The target was a SnoaL-like domain-containing protein from Streptosporangiaceae.

Target sequence: MDMNSADVDFPVSTSFDGGTDADREQLLFLHHEYLRANDDLDYELLTTVWDDNPENRHYNTNGHTYEGLPDWENIWNFYRPQFKLLGPYSPGRVRIVVRGDMACVSADYVSRHKEWIGHGSEHNPSFYRATQVAVRDAGGWKVVHAHFSTQDIGVRPDRG

Starting binder sequence: MEDIEFIKDESGKLRIRHKDGDRTVIYRASERQIRAIKAAAKERRAKVRPTKRGDLFVFLLERDADGRLVGARVFRAKPV

This is the structural model for those sequences.
């Protein structure tokens, strides 16, 4: 357990590989807008960051696959009345790799505090690993794929 | 430098005050966070962006000798 525990107020940093300064800044802010949309389950905001191709996939932490914006809207409408955030997503360690008009945005130690209404105890904090694939076209960078998984923040078995 | 100031509120707690046009919002901050922001701001590496929820993203940008963006540290400051 050594992910900057002494600096818990400042999560680990973002690093880059490839891309122009403009690509790097746009992708940095795209990632954080994506987190903001997920905080509020804000579908309108999500449509500004998620590409509208109906075949795009989101692999949700609930273990299910969602395809396209209508699936996002449906699942967020389902969840919105069922929990409240006790704190927003905190960014974790972000790495952004850019290759031409495609980018991979990966993060771990992304954290969130939430409480499930009507189902009992507080779920705090939860940690996640995230991967987004983004593409750039004439309209700018958009996310075309997302994968969230829960993260075990314990000591890895191969490290002491 | 962004339009931010570091203040103590009436209870003596450290805060970030940010002006965004005509709006001013006060945010929670730790002493460590304020020190890091001040250090980055001296080098013109601090950038802030208010969010729809009312939080403030604070970016501490890292640039190489050629001025290229090579990293960032980021946190969210919650409004008071």
């Amino acid at each position: 357990m050594d992910m900057n525990s002494a600096d818990v107020d400042f999560p680990v940093s973002t690093s880059f590989d490839g891309g122009t300064d403009a690509d790097r800044e746009q992708l940095l802010f795209l990632h954080h807008e994506y987190l903001r949309a997920n905080d509020d389950l804000d579908y309108e905001l999500l449509t500004t960051v998620w590409d509208d191709n109906p075949e795009n996939r989101h692999y949700n932490t609930n273990g299910h696959t969602y395809e396209g914006l209508p699936d996002w809207e449906n699942i967020w409408n389902f969840y919105r009345p069922q929990f409240k955030l006790l704190g927003p997503y905190s960014p974790g360690r972000v790495r952004i790799v850019v290759r031409g008009d495609m980018a991979c945005v990966s993060a771990d130690y992304v954290s969130r505090h939430k409480e499930w209404i009507g189902h009992g105890s507080e779920h705090n904090p939860s940690f996640y690993r995230a991967t987004q694939v983004a593409v750039r076209d004439a309209g700018g960078w958009k996310v075309v794929h997302a994968h969230f998984s829960t993260q075990d923040i314990g000591v890895r078995p191969d490290r002491g | 430098m962004e339009d931010i100031e570091f203040i103590k509120d009436e209870s003596g707690k450290l805060r970030i005050r940010h002006k965004d046009g005509d709006r001013t919002v006060i945010y929670r901050a730790s002493e460590r966070q304020i020190r890091a922001i001040k250090a980055a701001a001296k080098e013109r590496r601090a950038k802030v962006r208010p969010t729809k929820r009312g939080d403030l993203f604070v970016f501490l940008l890292e640039r190489d000798a050629d001025g290229r963006l090579v990293g960032a540290r980021v946190f969210r400051a919650k409004p008071v």

All structures and changes in binding described here were computed from predicted interfaces, not measured.

## Step 1: position 71

The first edit was G to P at position 71, a strand glycine that only grazed target T14 and F16. The variant was predicted to lower affinity sharply against the template, the best design so far, and was dropped. No reliable pose emerged. Proline may have distorted the strand where neighboring binder A72 paired with the backbone of target T14.

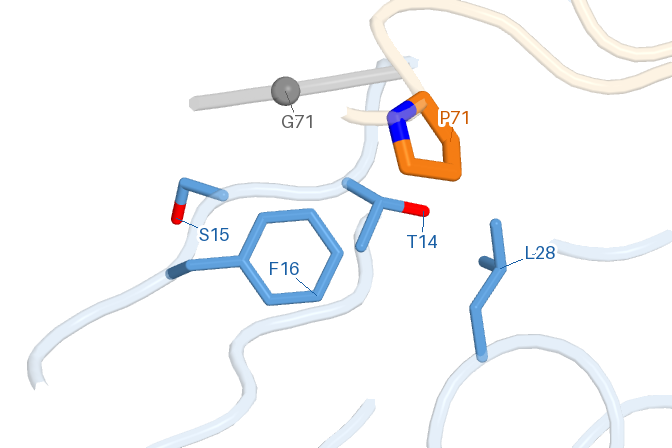
G to P at position 71, overlaid on the earlier pose near target T14, S15, F16 and L28, with the old side chain gray, the new one orange and target residues blue. Each close-up shows one of several predicted models, with close polar atoms joined by dashes; the description keeps to bonds found in a majority of the models.

## Step 2: position 30

S to H at position 30 replaced a loop serine hydrogen-bonded to target D9. Taken alone, the variant was expected to bind about as tightly as the template, which stayed. The histidine only brushed target D7, so the serine's bond seemed dispensable, or was offset by contacts gained elsewhere.

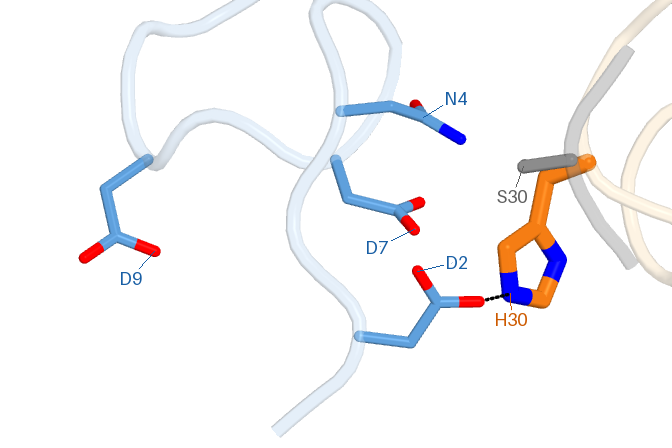
S to H at position 30, with target D2, N4, D7 and D9.

## Step 3: position 74

V to T at position 74 changed a strand residue resting on target H32 and P91. Carrying this edit, the binder was predicted to bind better and became the template. The pose shifted: T74 met target L28, and binder T51 moved from target R36 to F29 and E33, while binder R53 lost its salt bridge to target D40. The gain may have reflected this reseating more than the hydroxyl itself.

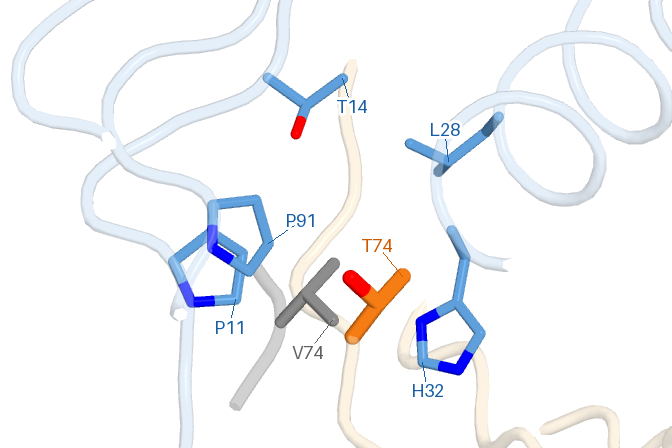
V to T at position 74, with target P11, T14, L28, H32 and P91.

## Step 4: position 75

F to L at position 75 removed a strand aromatic packed against target F10. Once it was introduced, the design became a weaker binder in the model and was set aside. The pose moved again, leaving leucine just within reach of target D9. The smaller side chain probably could not replace the contact between two rings.

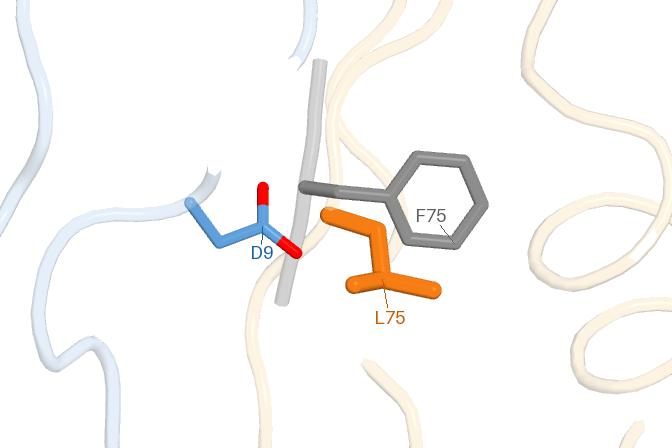
F to L at position 75 near target D9, with the old binder overlaid on the new pose.

## Step 5: positions 32, 72 and 75

This step combined R to F at position 32, A to R at position 72 and F to I at position 75. Helix residue R32 had hydrogen-bonded to the backbone of target D7; A72 had made a backbone bond to target T14, and F75 had touched target F10. Predicted association was strongly disfavored relative to the template, and the edits were discarded. Without a reliable pose, no single cause could be identified.

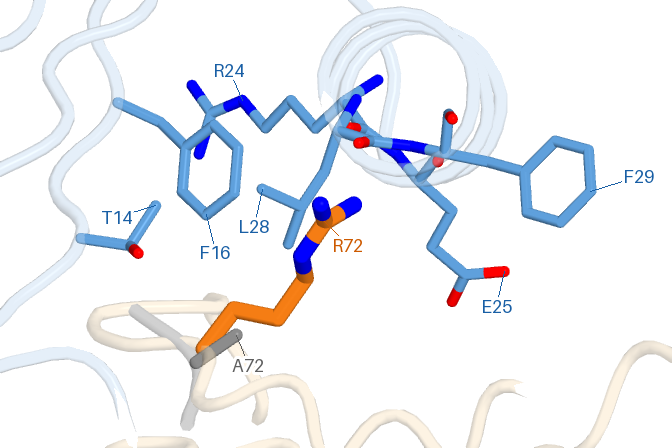
A to R at position 72, overlaid on the earlier pose near target T14, F16, R24, E25, L28 and F29.

## Step 6: position 59

F to Y at position 59 added a hydroxyl to a strand residue lying against E25, L28 and F29 of a target helix. The design was predicted to be a much stronger binder and became the template. Y59 kept target E25 and L28, while binder F57 gained target L28 and binder K52 made a backbone hydrogen bond to target E33. Tyrosine may have suited this partly polar surface, but no new bond from its hydroxyl explained the large gain.

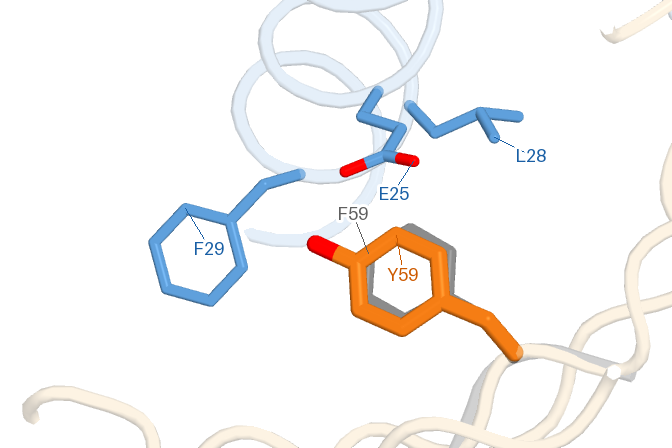
F to Y at position 59, with target E25, L28 and F29.

## Step 7: position 76

R to K at position 76 altered a strand arginine that touched target H32 and formed a salt bridge with D39, close to the target's positive R36. The variant was computed to lower affinity greatly and was dropped. Lysine lost both favorable contacts but remained near that like charge. Arginine's longer reach and broad guanidinium group probably mattered beyond charge alone.

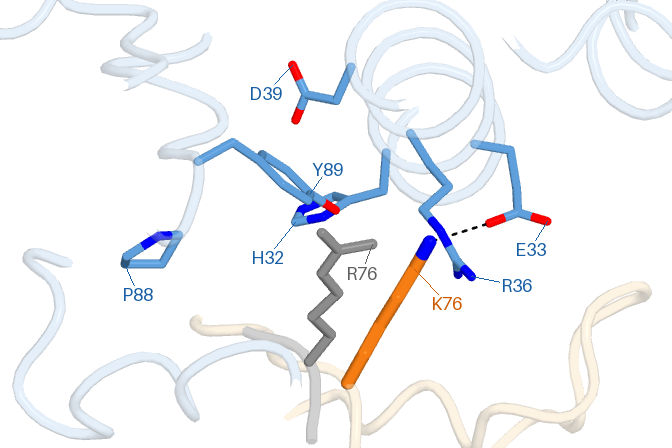
R to K at position 76, with target H32, E33, R36, D39, P88 and Y89.

## Step 8: position 57

F to Y at position 57 changed a strand ring packed against target L28, F29 and H32. By itself, the edit was expected to loosen binding, so the template stayed. Y57 still touched target H32 and hydrogen-bonded to its backbone, but left L28 and F29. The new bond apparently did not repay the lost hydrophobic packing.

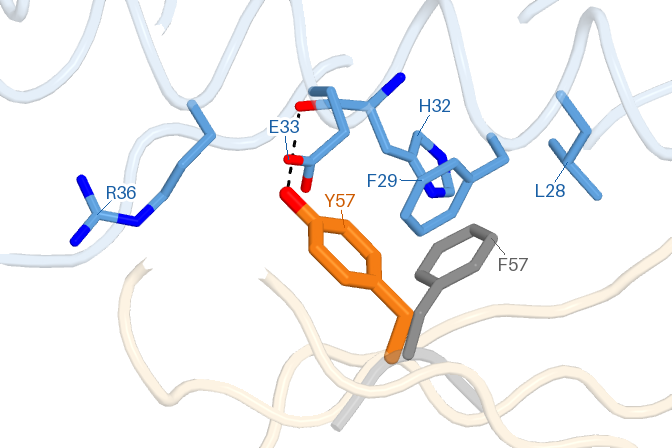
F to Y at position 57, with target L28, F29, H32, E33 and R36.

## Step 9: position 63

R to Y at position 63 replaced a strand arginine that formed salt bridges with target D21 and E25. Carrying tyrosine, the binder was modelled as binding worse, and the edit was not kept. The ring scarcely reached either carboxylate, suggesting that this acidic patch favored a long, positive side chain.

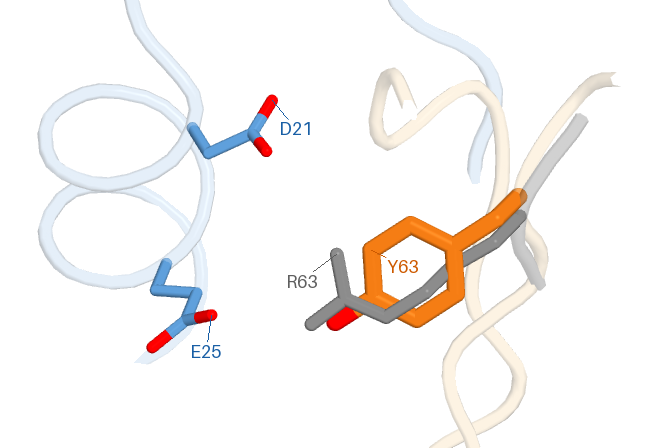
R to Y at position 63, with target D21 and E25.

## Step 10: position 47

K to E at position 47 reversed the charge of a strand lysine paired with target E25. With this edit in place, predicted binding became weaker, and lysine was retained. E47 sat close to the same target carboxylate, probably turning attraction into repulsion.

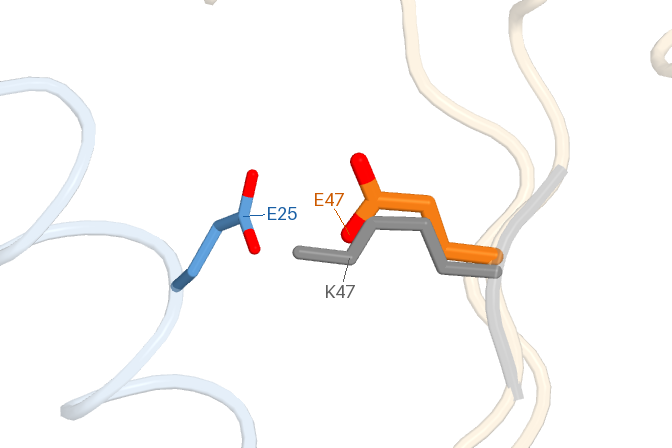
K to E at position 47, with target E25.

## Step 11: positions 33, 69 and 74

The edits were Q to F at position 33, L to I at position 69 and T to V at position 74. Helix residue Q33 had hydrogen-bonded to the backbone of target V8. Loop residue L69 had touched target F16 and D21, with backbone bonds to D21 and R24, and T74 had touched target L28. Computed association was heavily disfavored, and the template stayed. The binder adopted a different pose, with F33 on target N4, A6 and D7, I69 on E25, and V74 at S5 and Y89. The original anchors were displaced, but no edit could be singled out.

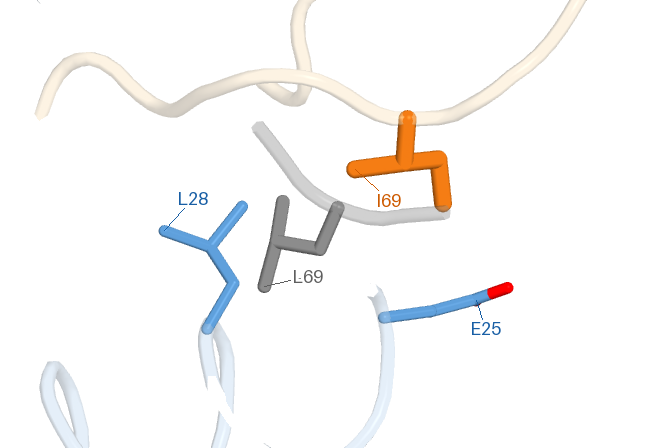
L to I at position 69 near target E25 and L28, with the old binder overlaid on the new pose.

## Step 12: position 72

A to S at position 72 changed the alanine that paired backbones with target T14 and rested on L28. The variant was predicted to be a weaker binder and was dropped. Serine preserved the backbone bond but lost target L28, which suggested that this spot preferred a nonpolar methyl group.

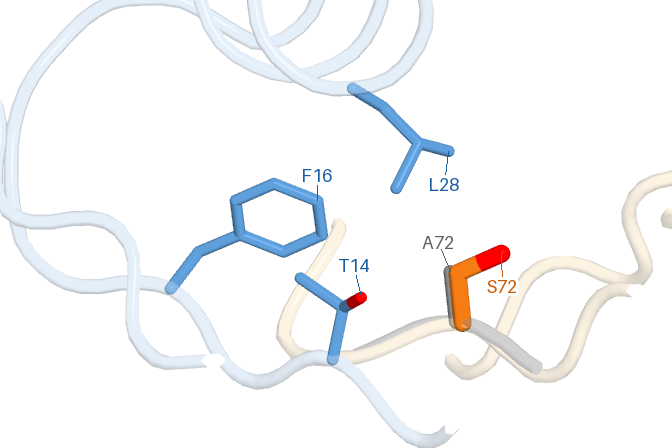
A to S at position 72, with target T14, F16 and L28.

## Step 13: positions 49, 73 and 74

Three strand edits came together: R to F at position 49, R to Y at position 73 and T to M at position 74. R49 had touched target F29, R73 had skimmed target P11, V12 and S13, and T74 had rested on target L28. The variant was predicted to enhance affinity and became the template. F49 covered target F29 and H32, Y73 lay against target F10 and S13, and M74 packed against target V12 and paired with its backbone. Added hydrophobic contact and strand pairing plausibly outweighed losses such as binder K47's salt bridge, though no edit's share was isolated.

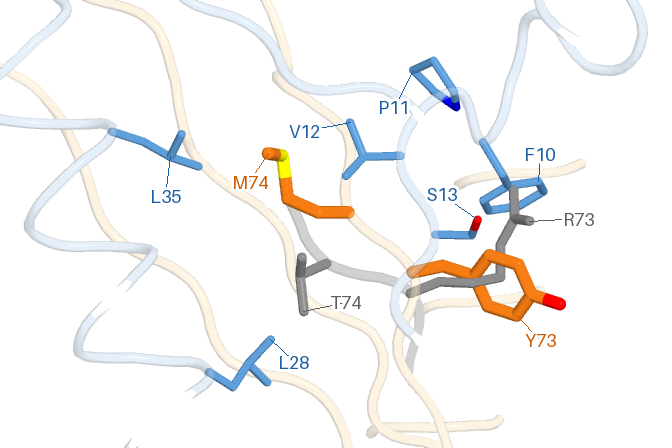
R to Y at position 73 and T to M at position 74, with target F10, P11, V12, S13, L28 and L35.

## Step 14: positions 60, 63 and 73

This step made L to K at position 60, R to H at position 63 and Y to F at position 73. Strand residues L60 and Y73 had touched target F10, Y73 also S13, while R63 had bridged target D21 and E25. Taken together, the edits were expected to loosen binding and were not kept. K60 and F73 retained their partners, but H63 had no lasting contact. Losing its salt bridges was a plausible cause, as in step 9, though the other edits may have contributed.

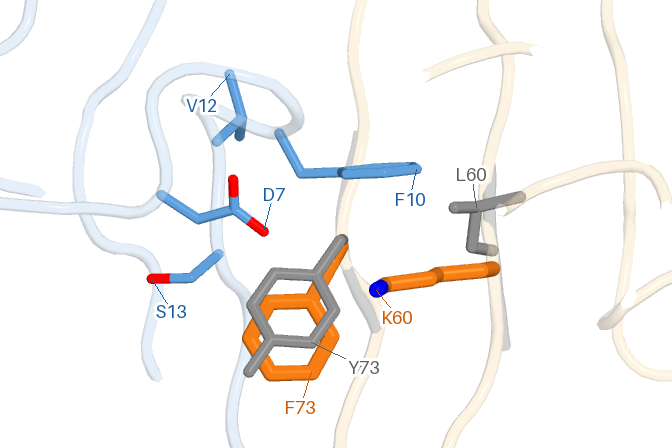
Y to F at position 73 and L to K at position 60, with target D7, F10, V12 and S13.

## Step 15: positions 47, 69 and 76

The edits were K to L at position 47, L to A at position 69 and R to E at position 76. K47 had touched target F29; L69 had nestled against target F16, R24 and E25; and R76 had engaged target D39 and P88. Carrying all three, the binder was predicted to bind far worse and was discarded. No dependable pose was found. Shrinking the loop anchor and placing an acid near target D39 were both plausible, inseparable causes.

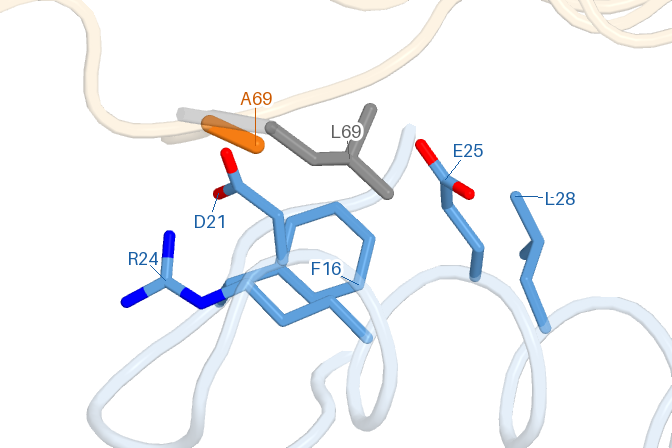
L to A at position 69, with target F16, D21, R24, E25 and L28.

## Step 16: position 36

A to L at position 36 enlarged a helix residue packed against target F10. Once leucine was introduced, the design became a much weaker binder in the model, and alanine stayed. L36 held no consistent contact, and binder S30 and R32 lost their bonds to target D9. The extra bulk probably kept the helix from sitting close to this target loop.

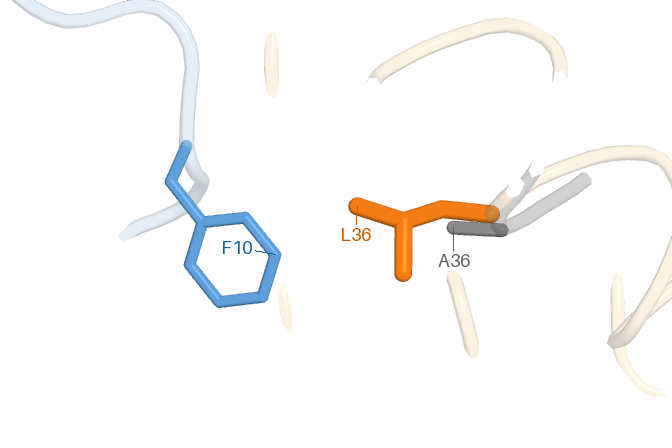
A to L at position 36, with target F10.

## Step 17: position 70

V to I at position 70 lengthened a strand residue in marginal contact with target S15, F16 and R24. Predicted association was on par with the template, which was retained. Isoleucine made the same glancing contacts, so the added carbon apparently found little to pack against.

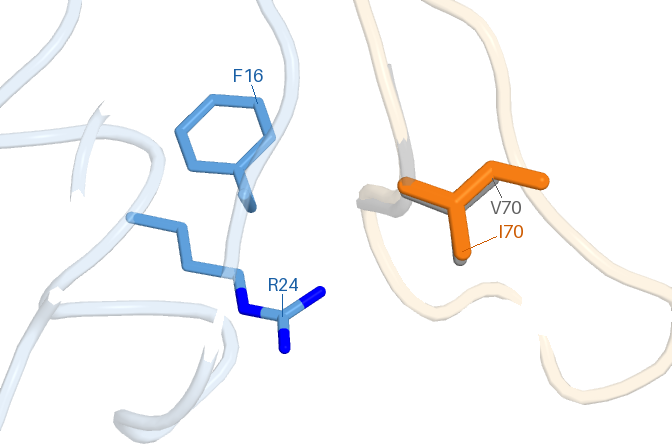
V to I at position 70, with target F16 and R24.

## Step 18: position 57

F to R at position 57 replaced the ring that by then lay on target H32 and L35. The variant was predicted to be a weaker binder and was dropped. R57 formed a salt bridge with target D39 and hydrogen-bonded to the backbone of target Y89, but binder R76 lost its own bridge to D39. The edit seemingly gave up packing only to compete for an acid already paired.

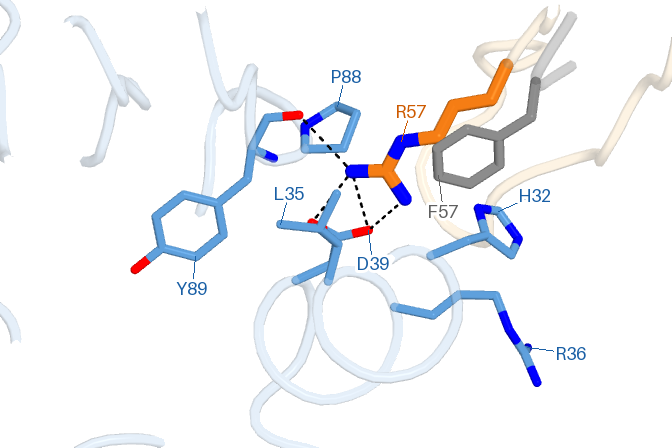
F to R at position 57, with target H32, L35, R36, D39, P88 and Y89.

## Step 19: positions 53, 68 and 71

This step combined R to Q at position 53, R to K at position 68 and G to L at position 71. Loop residue R53 had touched target D39 and G87 and formed a salt bridge with D40. Loop residue R68 had sat near the target's like-charged R24, and G71 had grazed target T14 and F16. The variant was computed to lower affinity sharply and was discarded. No reliable pose emerged; crowding at position 71 or the lost salt bridge may have contributed.

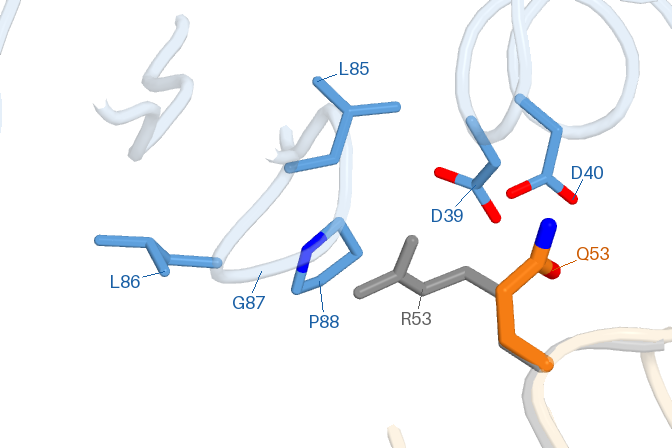
R to Q at position 53, overlaid on the earlier pose near target D39, D40, L85, L86, G87 and P88.

## What the predictions favored

The best design came from step 13, with F49, Y59, Y73 and M74 in place of the starting residues. It had a confidently modelled interface and was predicted to bind far better than the start.

Final binder sequence: MEDIEFIKDESGKLRIRHKDGDRTVIYRASERQIRAIKAAAKERRAKVFPTKRGDLFVYLLERDADGRLVGAYMFRAKPV

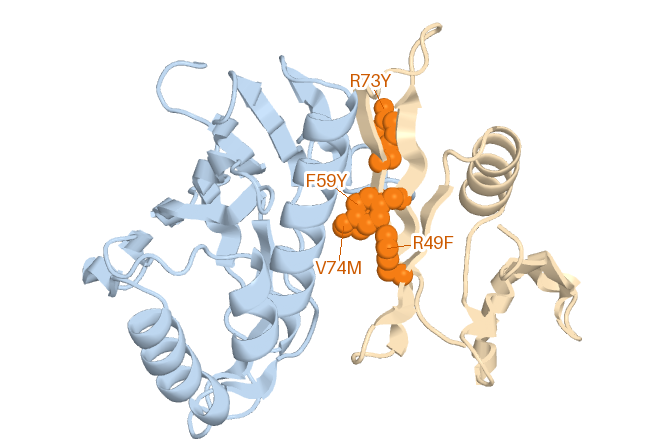
The whole final complex, with the target pale blue, the binder pale orange and side chains that differ from the start as orange spheres.

The predictions favored aromatic cover for target L28, F29, H32 and L35, supplied by binder F49, F57 and Y59, the last also hydrogen-bonding to H32 in the final model. Target F10 was best served by the ring of binder F75 and the small A36, with L60 and Y73 alongside. Binder A72 and M74 paired backbones with target T14 and V12, and binder L69 anchored the loop at target F16 and R24. Positions 49, 73 and 74 had gained their final residues only as a group.

The surrounding acids favored arginine: binder R63 for target D21 and E25, and binder R76 for target D39. Binder R32 and R53 added salt bridges to target D7, D9 and D40, but were never edited alone.

The predictions argued against binder edits that put bulk at position 36, proline at 71, an acid at 47, lysine at 76, or more polar side chains at 57 and 72. Positions 30 and 70 tolerated the substitutions tried, with no clear gain.